Designing a minibinder against a bacterial hydrogenase maturation protease

The starting design is a minibinder of 64 residues, with two helices joined by a loop and an arginine-rich end. Its target is a bacterial hydrogenase maturation protease. A structure prediction model generates all the structures and binding outcomes described here, and none is measured.

Target sequence: MILIIAYGNSLRRDDGAGLVLAEVLERVWKDRRLEVHLESVHQLTPELAETIAGEQVSAVVFVDTRVVDPGVDNLKVQTRPLPPPENPSASMGHHVSPEVLMAYARYLYHKTPPAWLVTAPGVDFDHGEGLSQVALHALSGVPDFLRSLPCDWPLGPSRE

Starting binder sequence: MPPRITLEQVKRLARKYQEEAEKRGLEPVSYDTAVEMLLKILVARERRERRRRRRRRRRRRRRR

The two are predicted to dock like this:
């Protein structure tokens, strides 16, 4: 099962772009007859580590918005692997990040599924609903984005 | 009635997970760290469940 964890505030324009991107990914993977589960949240919270550690979870895909300058930055959907989880210290802080959640899953629940961060570009973060043309255009490129990746991504062997 | 988190339950889970880490040869976290992580997780889960129940009670009532 692919676990998608999307986070952002849909009332801040493009800060909701990751939420929409995750819905597109969910639909594409369901159409390919893959088992997928989507968690959409306003912000990351610690109990998501319990979900990540579920026995059926084969890969985790975090989906967020990337702040970009349209004059100079890449305006496409991008992905990167998360680094191996690090031992959480007593100073884990108040901010919950994908890296913190993966560390909780590994060091508390002994589960380390491969994990990825996928980002949609965003340029407009004013109050309001709806995505900018930059974000919408990037989302139209999801089929090309997926073709640029190994055919078994995100479920393939993450190390060889 | 929503389940309540007890410190005894948290301590028991923390010890269980530390024992599993040792069995697998994984780098363990301290017992105090495991308790802290579990408290954060279980409190957050309870808050999420409470919000879900409030949304259901506001209803999606069937109209007449």
């Amino acid at each position: 099962m692919i676990l998608i964890i999307a986070y952002g505030n849909s009332l801040r324009r493009d800060d909701g772009a990751g939420l929409v991107l995750a819905e597109v990914l969910e639909r594409v993977w369901k159409d390919r007859r893959l088992e997928v589960h989507l968690e959409s949240v306003h912000q990351l919270t610690p109990e998501l580590a319990e979900t990540i550690a579920g026995e059926q979870v084969s890969a985790v895909v975090f989906v967020d918005t990337r702040v970009v300058d349209p004059g100079v930055d890449n305006l496409k959907v991008q992905t990167r692997p998360l680094p191996p989880p690090e031992n959480p210290s007593a100073s884990m802080g108040h901010h919950v990040s994908p890296e913190v959640l993966m560390a909780y899953a590994r060091y508390l629940y002994h589960k380390t599924p491969p994990a990825w961060l996928v980002t949609a570009p965003g340029v407009d973060f004013d109050h309001g609903e709806g995505l900018s043309q930059v974000a919408l255009h990037a989302l139209s490129g999801v089929p090309d984005f997926l073709r640029s990746l190994p055919c078994d991504w995100p479920l393939g062997p993450s190390r060889e | 009635m929503p389940p309540r988190i007890t410190l005894e339950q948290v301590k028991r889970l923390a010890r269980k997970y530390q024992e599993e880490a040792e069995k697998r040869g994984l780098e363990p976290v301290s017992y105090d760290t495991a308790v802290e992580m579990l408290l954060k997780i279980l409190v957050a889960r309870e808050r999420r469940e409470r919000r879900r129940r409030r949304r259901r009670r506001r209803r999606r009532r069937r109209r007449r």

The binder's second helix lies across the target's Pro46, Tyr104 and Leu108, and further along it Arg45 and Arg48 form salt bridges with the target's Glu39, Glu47 and Glu50. The first helix sits by the target's Leu108, Tyr109 and His110, while the loop reaches toward the target's Asn87, Pro88 and Tyr107. Every change is made in the binder, and each variant is compared with its parent, the best design up to that point.

1. Y17A/I41V. Tyr17, in the first helix, rests against target Leu108 and Tyr109, and its backbone hydrogen-bonds to target His110. Ile41, in the second helix, touches target Pro46, Glu47, Glu50, Tyr104 and Tyr109. Predicted affinity is much higher, and this variant becomes the parent. Ala17 keeps Leu108 and the hydrogen bond, and Val41 keeps Pro46, Glu50 and Tyr104. Both give up Tyr109, and binder Leu26 eases away from His110. Smaller side chains may let the helices settle more comfortably, though neither change can be credited separately.

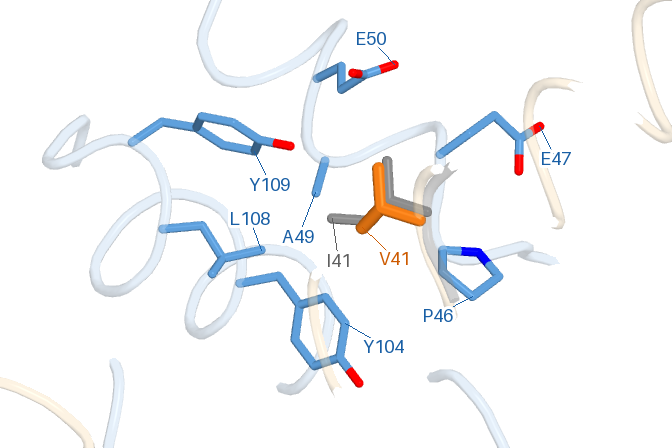
I41V near target Pro46, Glu50, Tyr104 and Tyr109, with the old side chain gray, the new one orange and target residues blue. Only one of the repeated predictions is pictured each time, with dashes for its possible hydrogen bonds; a bond that most other predictions lack is treated as absent in the text.

2. M37F/R48L. In the second helix, Met37 nestles against target Pro88, Tyr104 and Leu108, and Arg48 forms salt bridges with target Glu39 and Glu47. The calculation strongly disfavors the variant and finds no reliable binding pose. Leucine cannot pair with carboxylates, and a rigid phenyl ring may fit poorly where flexible methionine lies. Either could account for the result.

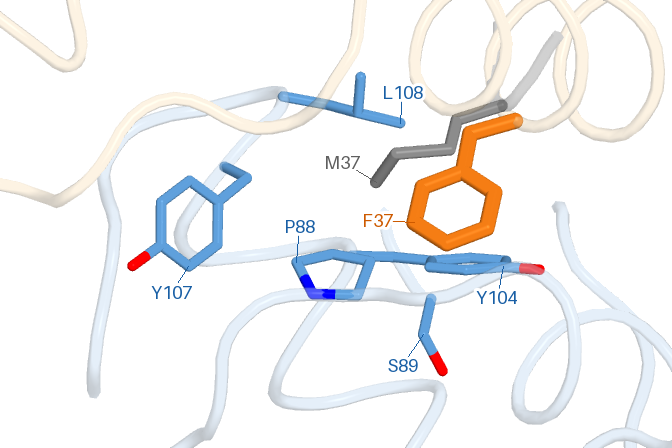
M37F among target Pro88, Tyr104, Tyr107 and Leu108.

3. L26R/L38P. Leu26, in the loop, only grazes target Arg106 and His110, while Leu38, in the second helix, leans on target Leu108. This pair is far inferior by the score, and its placement on the target is uncertain. Proline probably disrupts the helix that carries most of the interface, and arginine near Arg106 may add repulsion.

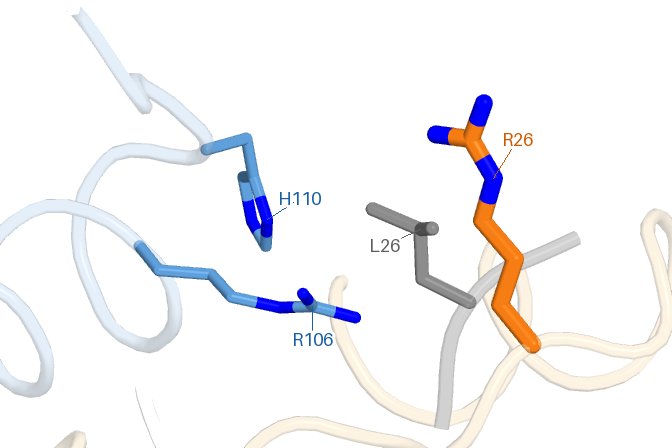
L26R beside target Arg106 and His110, with the variant overlaid on the parent's pose.

4. E20Y/K40F/R45Q/R48E. Glu20, in the first helix, contacts target His110, and Lys40, in the second, contacts target Pro46. Arg45 pairs with target Glu50, and Arg48 with target Glu39 and Glu47. Predicted affinity is much lower, with no dependable pose. A likely cause is that both arginines are gone and a negative charge now faces the acidic patch, although the new aromatic rings may contribute.

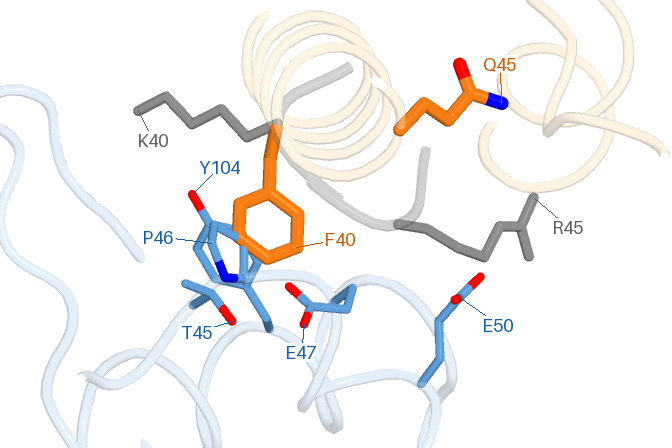
K40F and R45Q near target Pro46, Glu47, Glu50 and Tyr104, superimposed on the parent's pose.

5. E20N/A21S/L38V/V41W. Glu20 lies against target His110, which neighboring Ala21 just brushes. Leu38 meets target Leu108, and Val41 sits among target Pro46, Glu50 and Tyr104. The variant is heavily disfavored by the calculation, which cannot place it with confidence. Tryptophan may be too large for the space valine fills, and the other substitutions all tend to weaken helices.

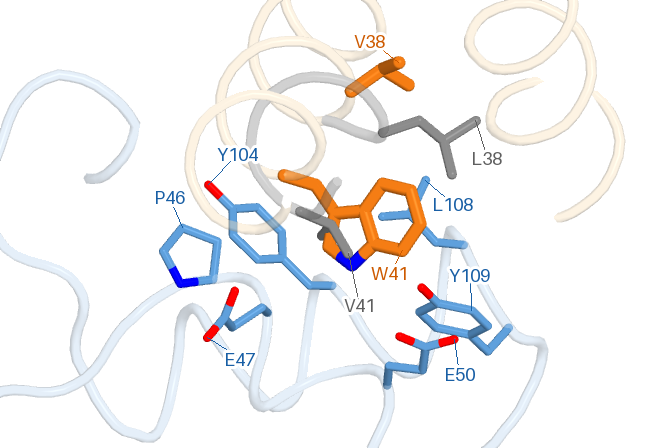
V41W and L38V facing target Pro46, Glu50, Tyr104 and Leu108.

6. E20S/E27S. Glu20 touches target His110, and Glu27, in the loop, hydrogen-bonds to target Asn87. By the score, the variant is far inferior. Ser20 stays against His110 and even gains a hydrogen bond to it, but Ser27 loses Asn87 and only skims target Tyr107. Binder Ala17 also loses contact with target Leu108, so the first helix may be less well seated. A new hydrogen bond does not guarantee a better interface.

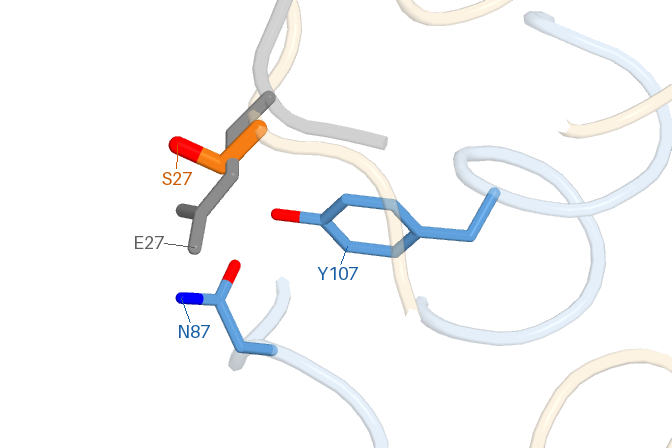
E27S near target Asn87 and Tyr107.

7. K40M. Lys40 rests on target Pro46. Predicted affinity is essentially unchanged, and the parent is kept. Met40 holds the same contact and also reaches target Gly93. The position appears to use the hydrocarbon length that lysine and methionine share, with little need for the charge.

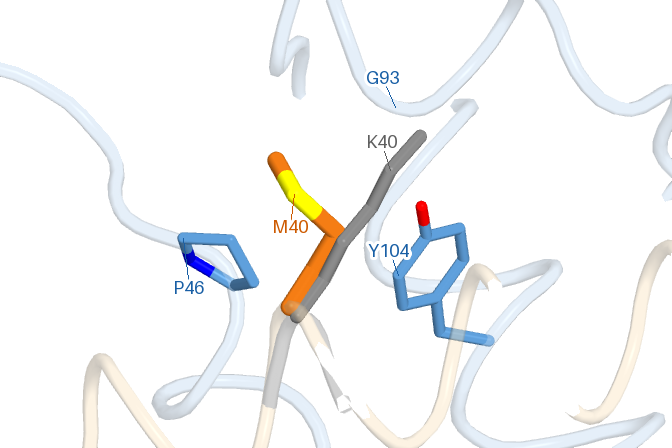
K40M beside target Pro46, Gly93 and Tyr104.

8. L38A/K40M. Leu38 contacts target Leu108, and Lys40 contacts target Pro46. The calculation disfavors this combination. Met40 keeps Pro46, but Ala38 hardly reaches Leu108. Binder Ala21, Leu26 and Met37 gain contact with target Tyr107, while Val41 loses target Glu50 and Arg45 loses target Glu47. Since K40M alone is neutral, the cost may come from L38A or from the pairing, perhaps through a shift away from the acidic patch.

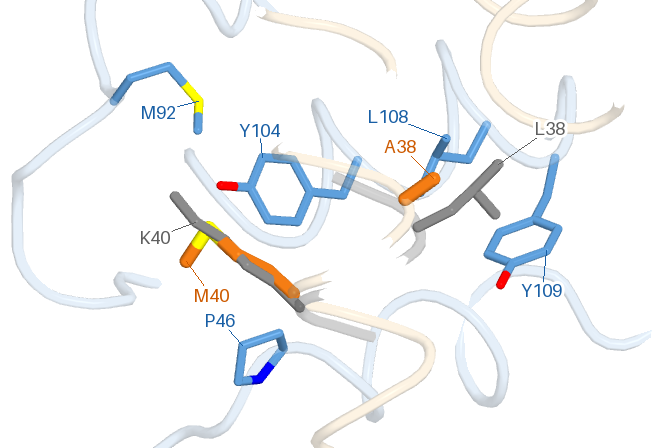
K40M and L38A near target Pro46, Met92, Tyr104 and Leu108.

9. P3I/R50I. Pro3, near the binder's N-terminus, and Arg50, late in the second helix, have no consistent contact with the target. The variant is level with the parent by the score and is not carried forward. Neither isoleucine finds a partner, which probably explains why the added hydrophobic surface brings nothing.

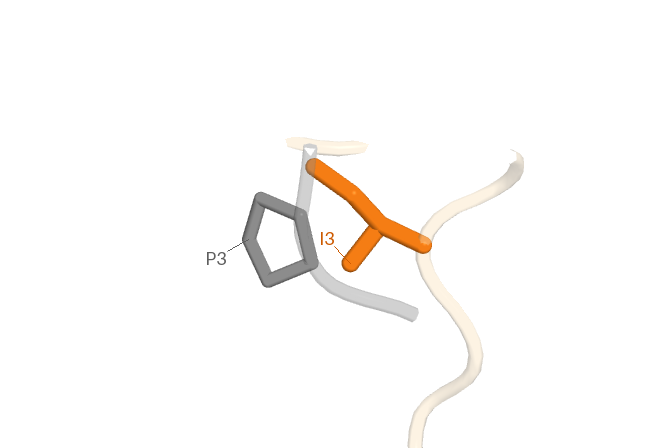
P3I, with no target residue close enough to draw.

10. E27V/L42I/A44S/R48G. Glu27 hydrogen-bonds to target Asn87, and Leu42 lightly touches target Glu50. Ala44 fits against target Pro46 and Glu47, and Arg48 bridges to target Glu39 and Glu47. Predicted affinity falls sharply, and no convincing pose emerges. Glycine removes the salt bridges and may loosen the helix, while serine puts a polar group into a close contact. The individual effects cannot be separated.

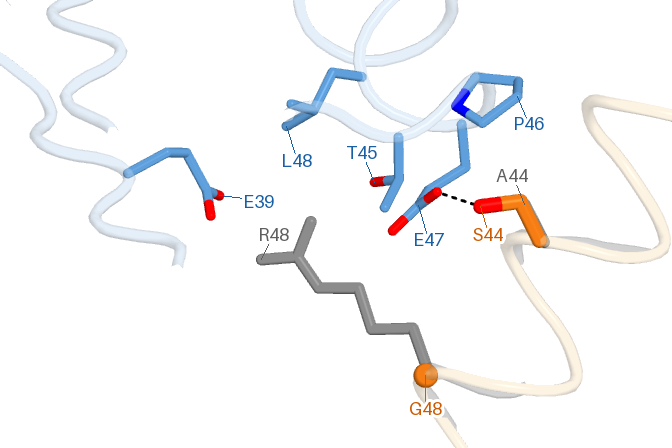
A44S and R48G opposite target Glu39, Pro46 and Glu47.

11. R52E. Arg52 lies in the arginine-rich end of the second helix and has no lasting contact with the target. The variant is favored by the calculation and becomes the parent. Glu52 also stays clear of the target, so contacts do not explain the gain. A glutamate among so many arginines may steady the helix by easing their mutual repulsion.

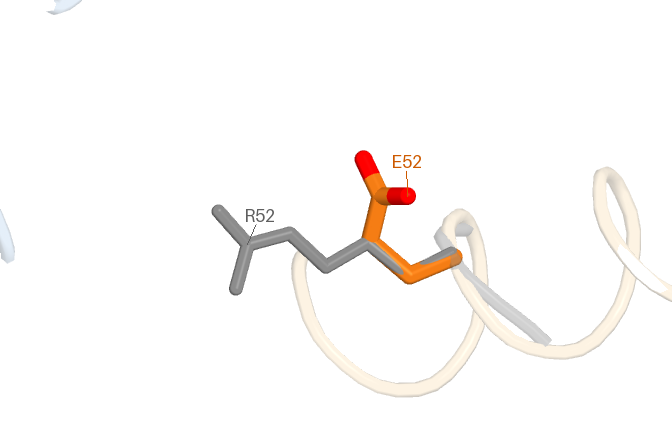
R52E, with no target residue within drawing range.

12. L38A. Leu38 presses on target Leu108. Predicted affinity stays about the same, so the parent stands. Ala38 retains only a glancing contact, and binder Lys16, Ala21 and Leu26 pick up target His110, Tyr107 and Arg106, respectively. The hydrogen bonds from binder Ala17 and Glu27 disappear, as does the contact of Val41 with target Glu50. These exchanges may cancel out. Leucine is dispensable here, which suggests that the loss in variant 8 depends on its context.

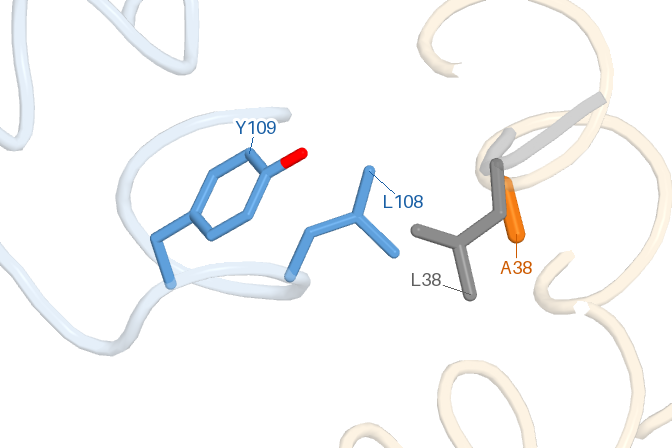
L38A beside target Leu108 and Tyr109.

13. E20T/A34V/K40M/V41K. Glu20 meets target His110, and Ala34, in the second helix, grazes target Leu108. Lys40 lies on target Pro46, and Val41 on target Pro46, Glu50 and Tyr104. The score puts this variant far below the parent, and the pose is unresolved. K40M is tolerated alone in variant 7, so suspicion falls on the others. Lys41 would push a long, charged side chain into a mostly nonpolar site, a cost that nearby Glu50 may not repay.

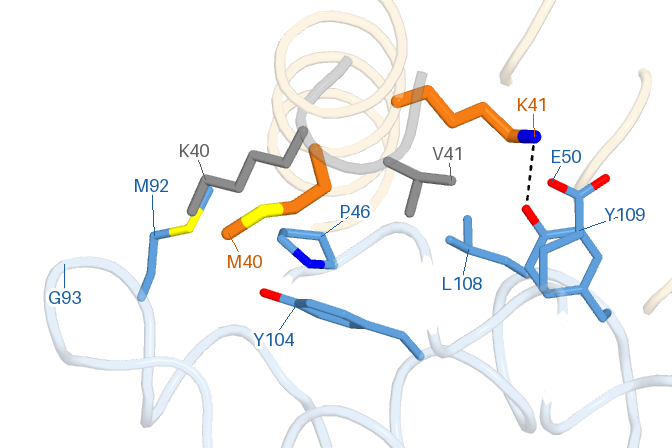
V41K and K40M near target Pro46, Glu50, Met92 and Tyr104.

14. R15E/Q18R/L26E/L38A. Arg15 and Gln18, in the first helix, make no regular target contact. Leu26 brushes target His110, and Leu38 rests on target Leu108. Predicted affinity is higher, and all four changes pass into the new parent. Glu15 and Arg18 remain off the interface, while Glu26 and Ala38 touch their partners only faintly. Binder Leu13 and Val41 now reach target Leu108, and Met37 reaches target Tyr107. Glu27 loses target Asn87, Val29 loses target Pro88, and Val41 loses target Glu50. The binder seems to settle more closely around Leu108. Because L38A alone is neutral, the gain probably needs at least one of the charge changes.

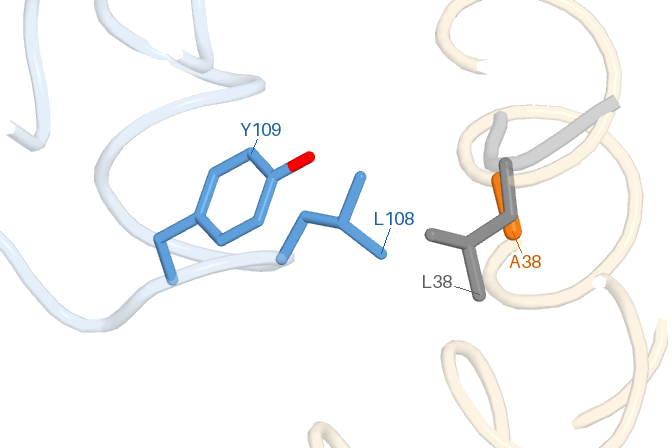
L38A next to target Leu108 and Tyr109.

15. R24K/E36D/M37F/V41K. Arg24, in the first helix, contacts target His110, and Glu36, in the second, contacts target Met92. Met37 lies among target Pro88, Tyr104, Tyr107 and Leu108, and Val41 among target Pro46, Tyr104 and Leu108. The calculation weighs heavily against the variant and yields no trustworthy pose. M37F and V41K each recur from earlier disfavored variants, which suggests that this nonpolar center accepts added bulk or charge poorly, although neither is tested alone.

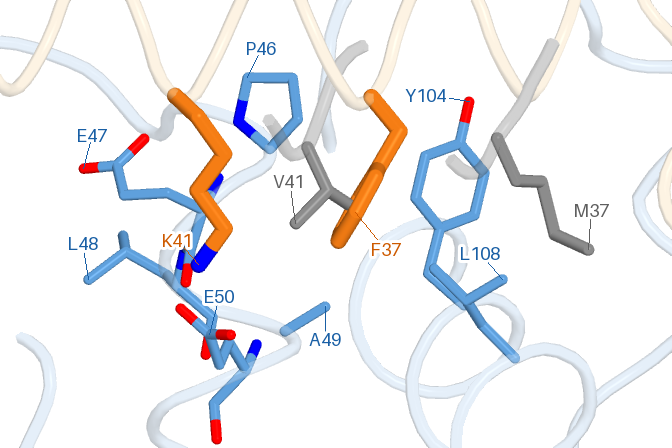
M37F and V41K near target Pro46, Tyr104 and Leu108, with the variant placed in the parent's pose.

16. L13F/A17R/V41F/R45D. Leu13, Ala17 and Val41 all touch target Leu108. The Ala17 backbone also bonds to target His110, Val41 meets target Pro46 and Tyr104, and Arg45 pairs with target Glu50. Predicted affinity is far lower, and the model settles on no clear pose. The larger side chains probably crowd Leu108, while aspartate would turn a salt bridge into a repulsion.

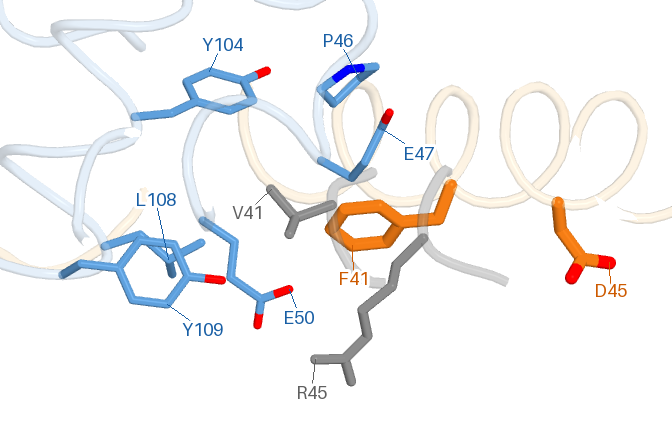
V41F and R45D by target Pro46, Glu50, Tyr104 and Leu108, overlaid on the parent's pose.

17. R54L. Arg54, toward the end of the second helix, has no stable target contact. The calculation shows no real preference, and the parent is retained. Leu54 is likewise away from the interface. As in variant 9, exchanging a distant arginine for a nonpolar residue appears to matter little.

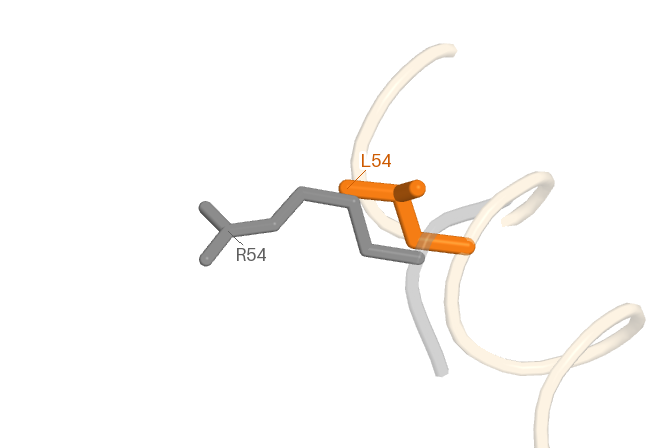
R54L, with no target residue near enough to be shown.

The best design overall is variant 14, which carries R15E/Y17A/Q18R/L26E/L38A/I41V/R52E. Its predicted affinity is much higher than that of the starting design, and its interface is modelled with confidence.

Final binder sequence: MPPRITLEQVKRLAEKAREEAEKRGEEPVSYDTAVEMALKVLVARERRERRERRRRRRRRRRRR

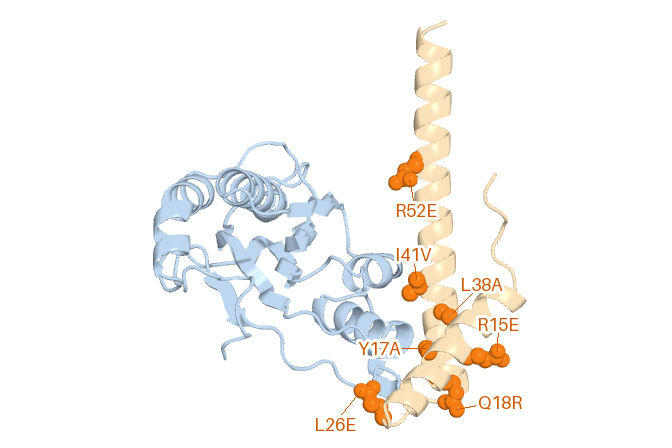
The whole final complex, with the target pale blue, the binder pale orange and the side chains that differ from the start as orange spheres.

The predictions favor a close, nonpolar fit over the target's Pro46, Tyr104, Tyr107 and Leu108. The binder supplies it with flexible Met37, compact Val41, small Ala17 and Ala44, and Leu13 and Val29 at the margins. Position 40 accepts a long side chain, either lysine or methionine, and position 38 can be as small as alanine. At one edge, the predictions favor keeping Arg45 and Arg48 opposite the target's Glu39, Glu47 and Glu50. At the other, binder Glu20 and Arg24 lie against the target's His110, which also hydrogen-bonds to the Ala17 backbone. The loop's hydrogen bond to the target's Asn87 appears expendable, and away from the interface glutamate is favored at position 52 while added nonpolar residues bring no benefit.

The calculation disfavors variants with an aromatic ring at binder position 37 or 41, lysine at 41, proline within the second helix, or a replacement for Glu20, Arg45 or Arg48. These changes all occur alongside others, so the case against each is an inference. Overall, the predictions favor an intact helix with modestly sized nonpolar side chains at the center of the site and positive charges facing the acidic patch beside it.